Nanobody substitutions against a Bacteroidota response regulator

The surface covered by this nanobody ran along the first helix of a Bacteroidota response regulator and across neighbouring loops to the start of its last helix. It combined nonpolar side chains with several charged ones. All structures and effects on binding described here were computed, and none was checked by experiment.

Target sequence: MKQILVVDDEKLVREGIQEALADEGYAVYTASNGNEAIKALQVFVPDVIITDIIMPEADGIEVLLHAKKLQPKPRIIAISGGGRISANDHLATARKLGADVILTKPFSIETLLEAIEKQ

Starting nanobody: QVQLVESGGGLVQAGGSLRLSCAASERIDRFNAMGWFRQAPGKEREFVAAIGRRSGITDYADSVKGRFTISRDNNKNTISLQMNSLKPEDTAVYYCAALSWFGSGRIEENYDHWGQGTQVTVSS

Structure prediction before any mutation:
Amino acid sequence: MKQILVVDDEKLVREGIQEALADEGYAVYTASNGNEAIKALQVFVPDVIITDIIMPEADGIEVLLHAKKLQPKPRIIAISGGGRISANDHLATARKLGADVILTKPFSIETLLEAIEKQ
Amino acid sequence: QVQLVESGGGLVQAGGSLRLSCAASERIDRFNAMGWFRQAPGKEREFVAAIGRRSGITDYADSVKGRFTISRDNNKNTISLQMNSLKPEDTAVYYCAALSWFGSGRIEENYDHWGQGTQVTVSS
């Protein structure tokens, strides 16, 4: 069973993703900010990290950079909120820093499952 | 096609209460969020409250927190907004909306289904 860490500061998004992925049979853990996420990564290495890159205190890029150092390296899915002009700049940065998949909110469960499972 | 129909609007004195209801034509447990937005004359539509797919997960605009309560009834396919301690600045057309995807419940552009709105007028 794949273990997934979901990092998003918006409770409805974070819990919505957790609920949907748990229904699909994943073991889902959450963090509401980068500090929580990095602390969790000190005690376990998930198979997949799904992290919003636009969070308060610039936490999303820091989670990505920390995740790249893990062994085995988890699959990194970077997500960004819709409606912000600067979201494309942050997504391009996340790609250059090693995110495996980039998703722009809003996105479907089907799109998320493809991002998780695509080899 | 999902249809959303609001009801319960009206005229109320400041300090009073109203309860809005929104009926959906499909099961509401398919949506990742449902919410209420409002638009006062001459202003942009603004977020009021949202509720997640399962009961108990809610979000509120700062201006209504502690006064308004969003709830859902999956059996009746409705969401409701209990509005207490109403103020003249709460006067607006209130819209019900549904969000099929994962995205911020505060951003109106993320919502893909909208009701027609119901007028709430709070007199001083």
């Amino acid at each position: 069973m794949k273990q997934i860490l979901v990092v998003d500061d918006e409770k409805l998004v974070r819990e919505g993703i957790q609920e949907a992925l748990a229904d699909e049979g994943y073991a889902v853990y959450t963090a509401s900010n980068g500090n929580e996420a990095i602390k969790a990564l000190q005690v376990f290495v998930p198979d997949v990290i799904i992290t919003d890159i636009i969070m308060p205190e610039a936490d999303g890029i820091e989670v990505l950079l920390h995740a790249k150092k893990l062994q085995p390296k988890p699959r990194i899915i970077a997500i960004s909120g819709g409606g912000r002009i600067s979201a494309n700049d942050h997504l391009a940065t996340a790609r250059k820093l090693g995110a495996d998949v980039i998703l722009t909110k809003p996105f479907s469960i089907e799109t998320l499952l493809e991002a998780i499972e695509k080899q | 096609q999902v249809q959303l129909v609001e009801s319960g609007g009206g005229l109320v004195q400041a300090g009073g209460s109203l309860r809005l209801s929104c009926a959906a034509s499909e099961r509401i447990d398919r949506f990742n969020a449902m919410g209420w937005f409002r638009q006062a004359p001459g202003k942009e539509r603004e977020f009021v409250a949202a509720i997640g797919r399962r009961s108990g997960i809610t979000d509120y605009a700062d201006s209504v927190k502690g006064r308004f309560t969003i709830s859902r009834d999956n059996n009746k396919n409705t969401i409701s907004l209990q509005m207490n301690s109403l103020k003249p600045e709460d006067t607006a057309v209130y819209y019900c909306a549904a969000l099929s995807w994962f995205g911020s419940g505060r951003i109106e552009e993320n919502y893909d289904h909208w009701g027609q709105g119901t007028q709430v007028t709070v007199s001083s």

Residues were numbered sequentially along each chain, without an antibody numbering scheme. Every substitution was in the nanobody, and each variant was built on and compared with the current lead, initially the starting design.

The first variant combined I51L in CDR2 with F102W in CDR3. Ile51 only grazed target Leu12, whereas Phe102 lay against target Gly16, Ile17, Ala20, Phe107, Ser108 and Ile109, its backbone hydrogen-bonded to that of Phe107. The pair was predicted to be severely damaging, and no reliable complex emerged. Tryptophan may have been too large for this site between helices, although I51L could also have contributed.

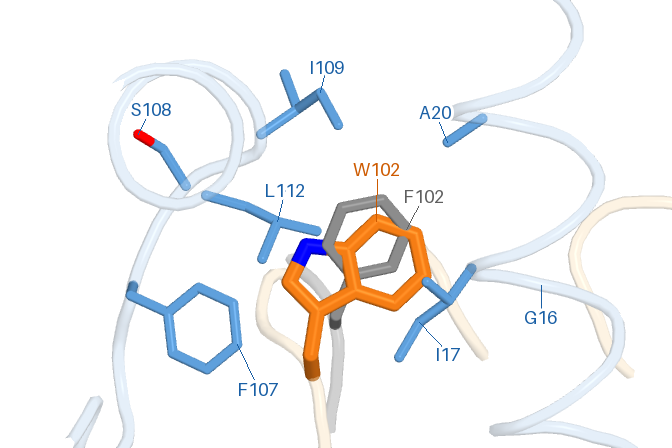
F102W beside target Gly16, Ile17, Ala20 and Phe107 to Ile109, with the old side chain in gray, the new one in orange and target residues in blue. Only one of the repeated predictions is pictured each time, with dashes for its possible hydrogen bonds; only those that persist from model to model count as bonds in the text.

I57R and W101I changed two packing residues. Ile57 in CDR2 rested on target Lys11, Leu12 and Glu15, and Trp101 in CDR3 covered target Pro106, Phe107 and Ser108. This variant ranked far worse, with no dependable placement on the target. Arginine close to Lys11 might have been repelled, but the two effects could not be separated.

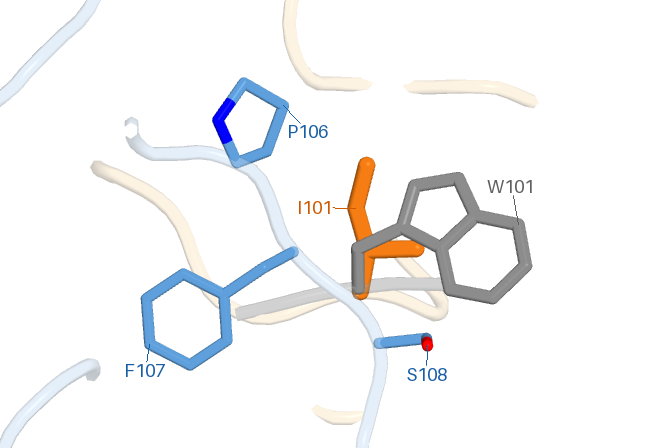
W101I with target Pro106, Phe107 and Ser108.

R54I was paired with W101T. Arg54 in CDR2 leaned on target Glu19 and formed a salt bridge with target Asp23, while Trp101 lay over the target's Pro106 loop. Both substitutions were predicted to be tolerated, with no gain, so the lead stayed. Ile54 still touched Glu19 but gave up the salt bridge, and Thr101 retained Pro106 and Phe107. Unless the changes offset each other, neither that bridge nor the large indole ring appeared essential.

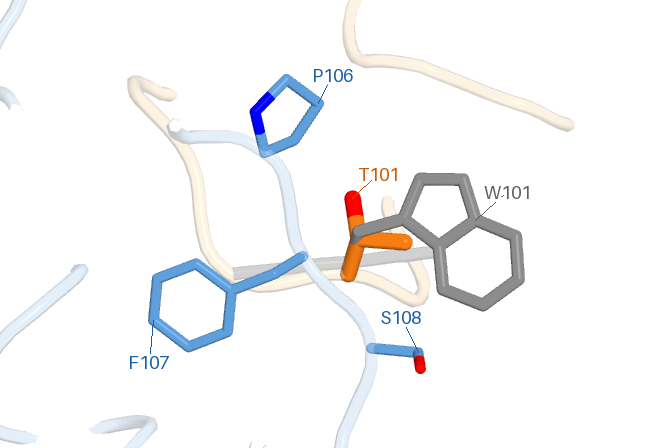
W101T next to target Pro106, Phe107 and Ser108.

R53Y replaced the other CDR2 arginine that formed a salt bridge with target Asp23. It came out behind in the prediction. Tyr53 found no lasting contact with the target, suggesting that a neutral aromatic ring could not replace a positive charge facing this carboxylate.

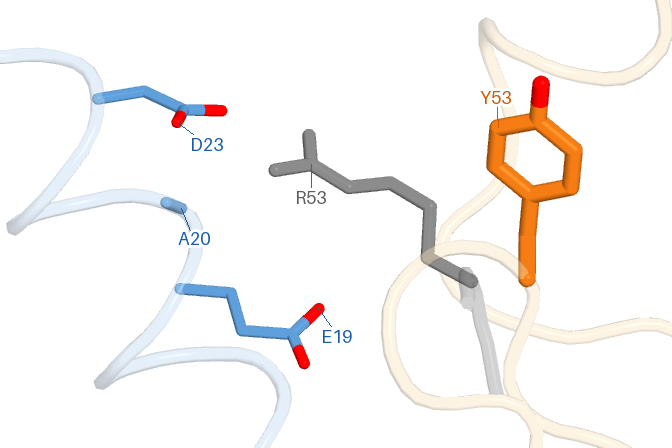
R53Y near target Glu19, Ala20 and Asp23.

G103W and S104N altered adjacent CDR3 residues. Gly103 brushed target Val13, Lys105 and Pro106, and Ser104 hydrogen-bonded to target Glu10. The variant ranked much worse, and its binding position was unresolved. A tryptophan where there had been no side chain could have crowded the loop, and asparagine may have suited the hydrogen bond less well than serine.

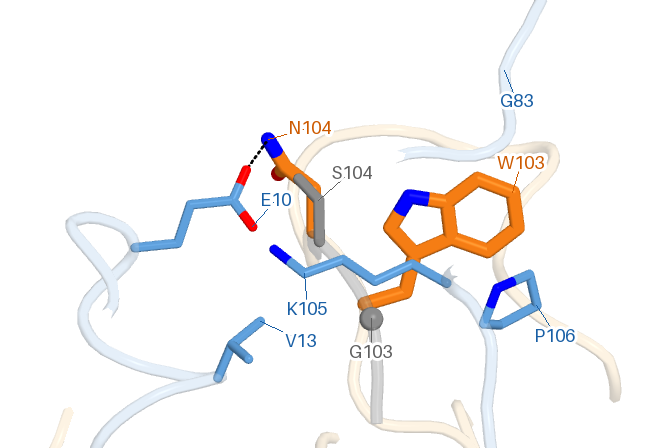
G103W and S104N among target Glu10, Val13, Gly83, Lys105 and Pro106.

N110W enlarged a CDR3 residue that sat against target Pro106. This single substitution was predicted to be very damaging, leaving no trustworthy model of the complex. Aromatic rings often stack well on proline, but here there was probably too little room for one so large.

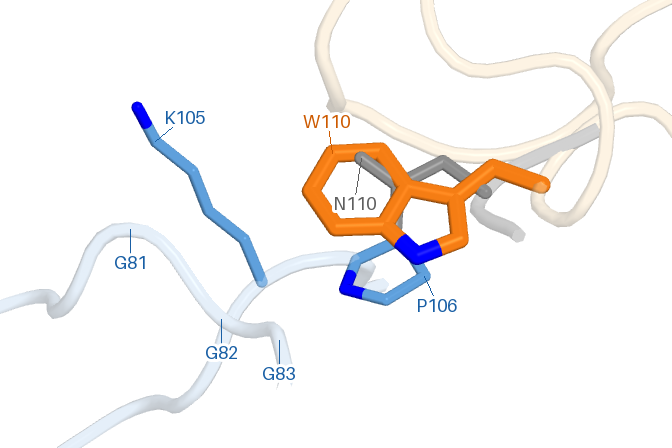
N110W with target Gly81 to Gly83, Lys105 and Pro106.

F102L exchanged the ring lying between the target's first helix and its Phe107 to Ile109 segment for an aliphatic side chain. It was predicted to be advantageous and became the current lead. Leu102 touched target Gly16, Ile17 and Phe107 and preserved the backbone hydrogen bond to Phe107. Its footprint was smaller, so the gain probably reflected an easier fit for the flexible leucine.

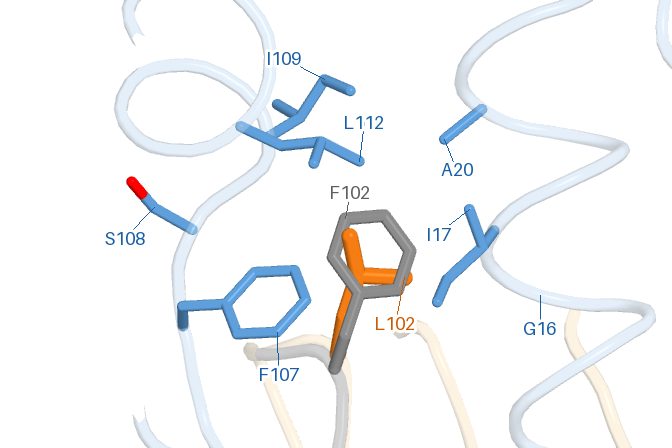
F102L among target Gly16, Ile17, Ala20, Phe107 to Ile109 and Leu112.

G52I and S55N were made together in CDR2. Gly52 had slight contact with target Leu12, and Ser55 hydrogen-bonded to target Glu19 through both backbone and side chain. The variant came out far behind in the prediction and could not be placed with confidence. Either a side chain at the glycine position or disruption of the serine's hydrogen bonds could have unsettled the loop.

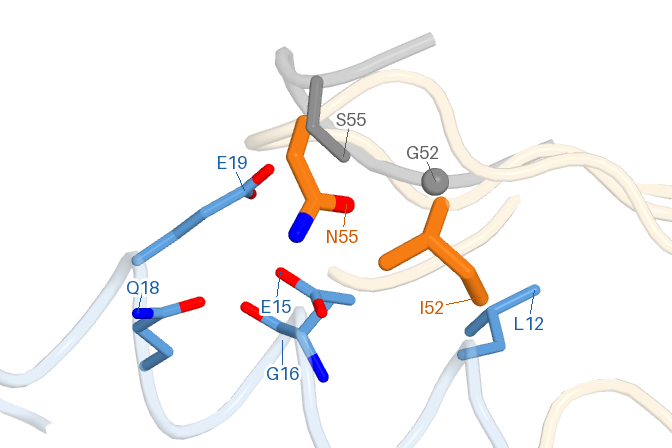
G52I and S55N, overlaid on the earlier design's pose, with target Leu12, Glu15, Gly16, Gln18 and Glu19.

R53V and S104K replaced the nanobody's partners for two target acids, Asp23 and Glu10 respectively. This combination ranked far worse and yielded no credible bound arrangement. Valine could not form the salt bridge, and lysine, although complementary in charge to Glu10, may have been too long for the space serine occupied.

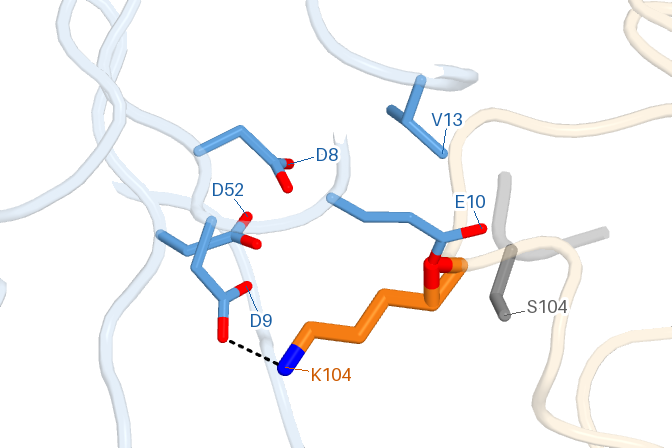
S104K near target Asp8, Asp9, Glu10, Val13 and Asp52.

S55R accompanied L102A. Ser55 supplied hydrogen bonds to target Glu19, and Leu102 nestled against target Gly16, Ile17 and Phe107. The predicted damage was large, with no well-defined complex. Alanine would probably have left the nonpolar site underfilled, and arginine may not have reproduced serine's short-range bonding. Neither explanation was isolated.

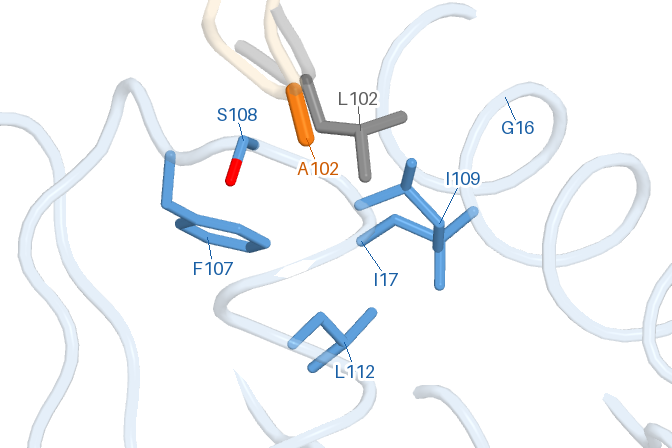
L102A with target Gly16, Ile17, Phe107 to Ile109 and Leu112.

R30S and A33I both lay in CDR1. Arg30 had no consistent target contact, and Ala33 only just reached target Leu12. The variant came out ahead in the prediction, and both substitutions were carried forward. Ser30 remained off the interface, while Ile33 settled against Leu12. Added hydrophobic packing was a plausible reason, though a contribution from R30S could not be excluded.

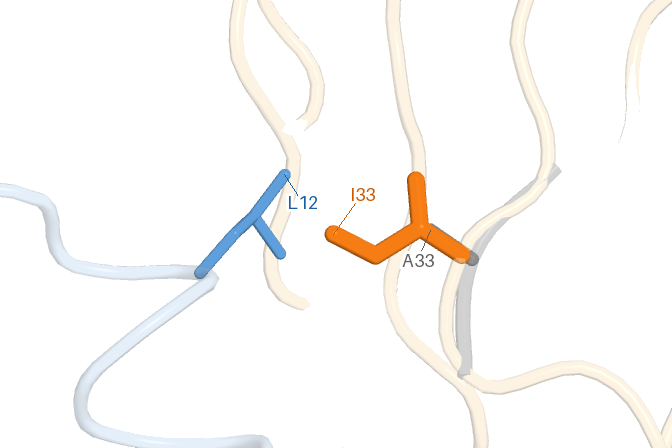
A33I beside target Leu12.

L102V was combined with S104F. In the current lead, Leu102 touched target Gly16, Ile17, Ala20 and Phe107, and Ser104 still bonded to target Glu10. The pair ranked much worse, and the prediction did not settle on a reliable complex. Valine may have reached less far into the nonpolar site, while phenylalanine put a bulky ring without a hydrogen-bond donor next to an acid.

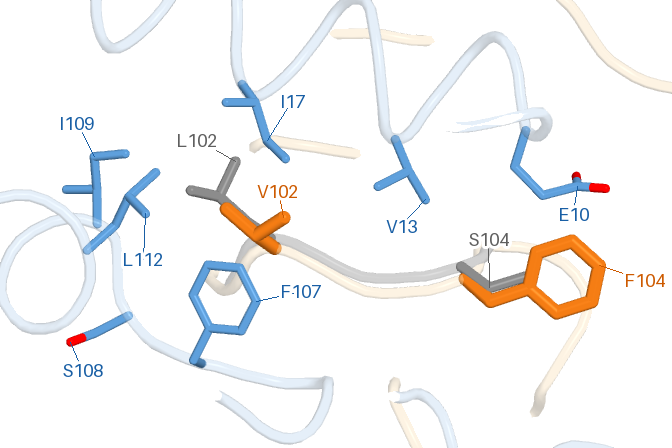
L102V and S104F with target Glu10, Val13, Ile17, Phe107 to Ile109 and Leu112.

R53I and L102F replaced the arginine paired with target Asp23 and restored the original ring where leucine met target Ile17 and Phe107. The result came out behind in the prediction. Ile53 held no steady contact, while Phe102 regained target Ser108 and Ile109 and kept its backbone hydrogen bond. Both changes could have cost something, since losing Arg53 and having phenylalanine at 102 had each ranked lower before.

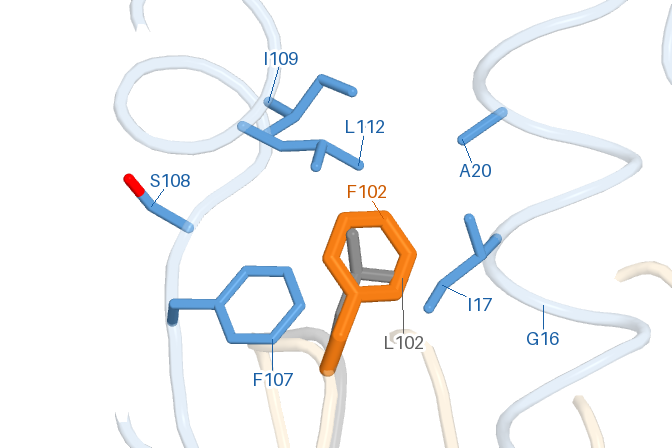
L102F among target Gly16, Ile17, Ala20, Phe107 to Ile109 and Leu112.

G52A in CDR2 and R106K in CDR3 were chemically modest substitutions. The nanobody's Gly52 skimmed target Leu12, and its Arg106 lightly touched target Glu10. Together they were predicted to be strongly damaging. Ala52 still only skimmed Leu12, and Lys106 lay more closely against Glu10, so the contacts did not explain the drop. Position 52 may have needed glycine's backbone freedom, but this was not tested alone.

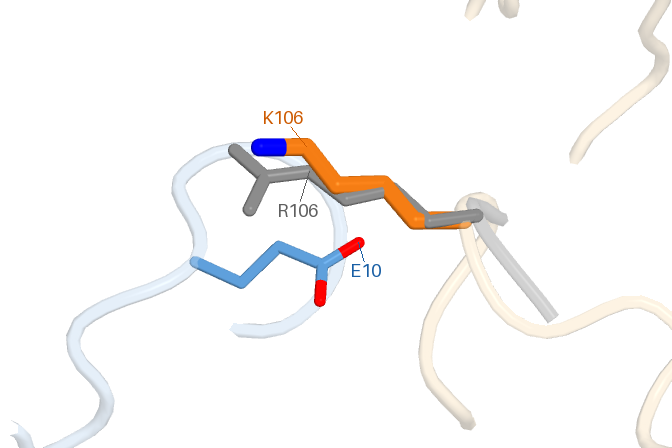
R106K next to target Glu10.

T58E changed a CDR2 residue whose backbone hydrogen-bonded to target Lys11. It was predicted to be tolerated, ranking level with the current lead, and was not retained. Glu58 kept the same bond and gained no salt bridge. A contact made through the backbone probably depended little on the side chain.

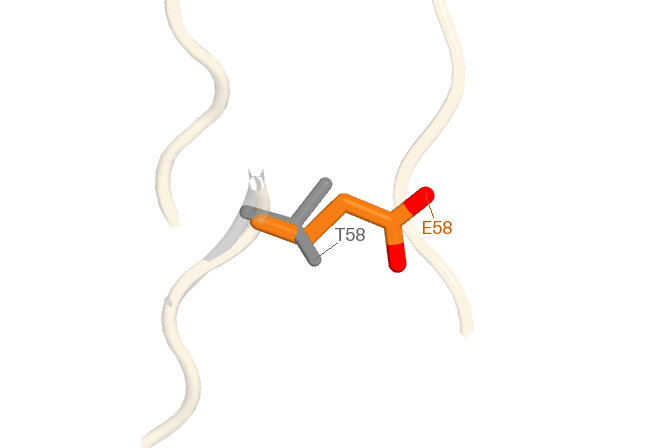
T58E, with no target residue close enough to be drawn.

R53M put a long, uncharged side chain in place of the arginine bridging to target Asp23. The variant ranked worse. Met53 made no persistent contact, and the backbone hydrogen bond from nanobody Thr58 to target Lys11 also disappeared. With tyrosine and methionine each falling short alone, charge seemed to matter more than bulk here.

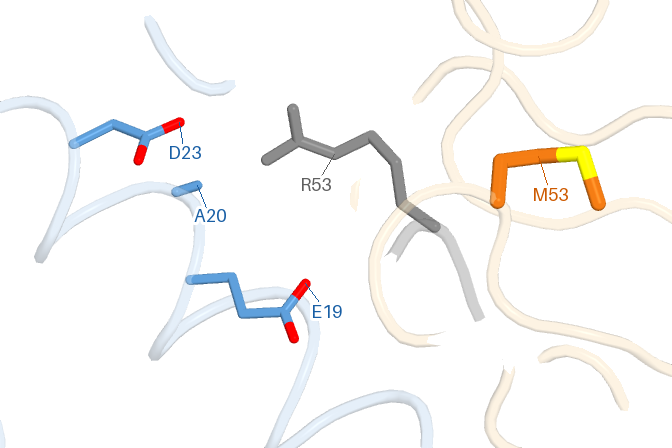
R53M near target Glu19, Ala20 and Asp23.

W101E and I107L were both in CDR3. Trp101 spread over target Pro106, Phe107 and Ser108, and the nanobody's Ile107 touched target Gly82. The pair was predicted to be advantageous and became the current lead. Glu101 kept contact with Phe107 and Ser108, Leu107 shifted to target Gly81, and nanobody Arg54 gained a salt bridge with target Glu19. A small repositioning of the nanobody may have helped, but neither substitution could be credited alone.

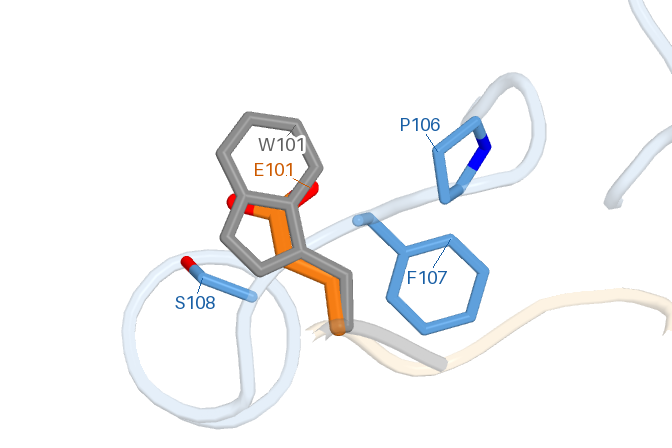
W101E with target Pro106, Phe107 and Ser108.

I57S shortened the CDR2 side chain resting on target Lys11, Leu12 and Glu15. It was predicted to be neutral and was not carried forward. Ser57 still touched Lys11, lost Leu12 and hydrogen-bonded to Glu15. The polar bond may have roughly compensated for the lost packing.

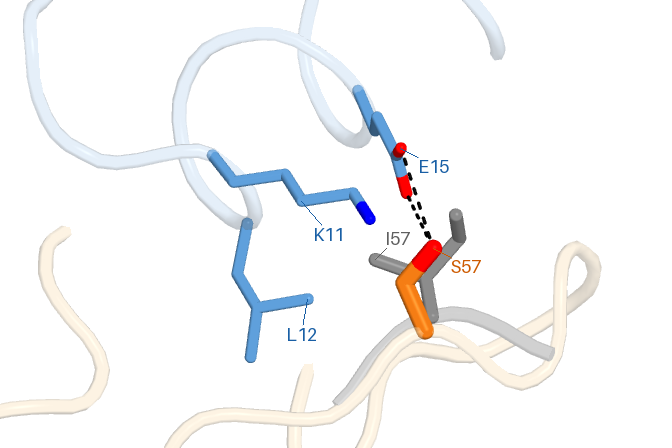
I57S beside target Lys11, Leu12 and Glu15.

The best design overall carried R30S, A33I, W101E, F102L and I107L. It ranked far better than the starting nanobody, and its interface was predicted with confidence.

Final nanobody: QVQLVESGGGLVQAGGSLRLSCAASERIDSFNIMGWFRQAPGKEREFVAAIGRRSGITDYADSVKGRFTISRDNNKNTISLQMNSLKPEDTAVYYCAALSELGSGRLEENYDHWGQGTQVTVSS

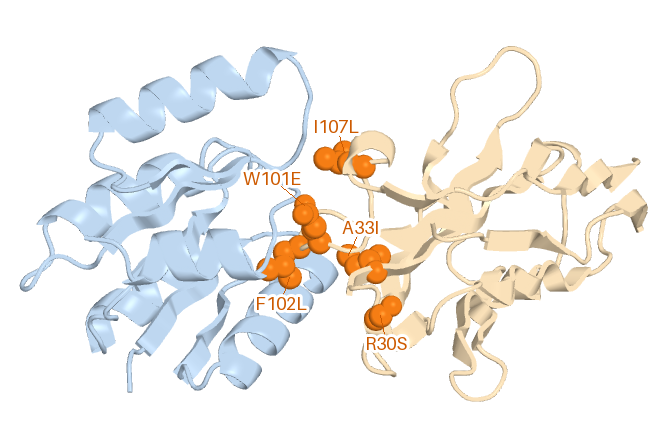
The final complex, with the target in pale blue, the nanobody in pale orange and side chains that differ from the start as orange spheres.

The predictions favored a nonpolar centre with polar contacts around it. At nanobody position 102, leucine was preferred to phenylalanine for the site formed by target Gly16, Ile17, Ala20, Phe107 and Ile109, with a backbone hydrogen bond to Phe107. Isoleucine at 33 added packing on target Leu12, although it was only tested alongside R30S. Among the polar contacts, the predictions favored a positive charge at 53 for target Asp23. The best design also held target Glu10 through Ser104 and the backbones of Gly105 and Arg106, and paired Arg54 with target Glu19 and Asp23.

Nanobody positions 54, 57, 58 and 101 accepted quite different side chains in at least one variant, and 101 did not need to be aromatic. The clearest changes to avoid were an uncharged residue at 53 and tryptophan at 110. Enlarging Gly52, Ser55, Gly103 or Ser104, or putting tryptophan, valine or alanine at 102, always coincided with large predicted losses, but only in paired substitutions. On that more limited evidence, the predictions favored keeping those glycines and serines small and filling the nonpolar site with a leucine-sized side chain.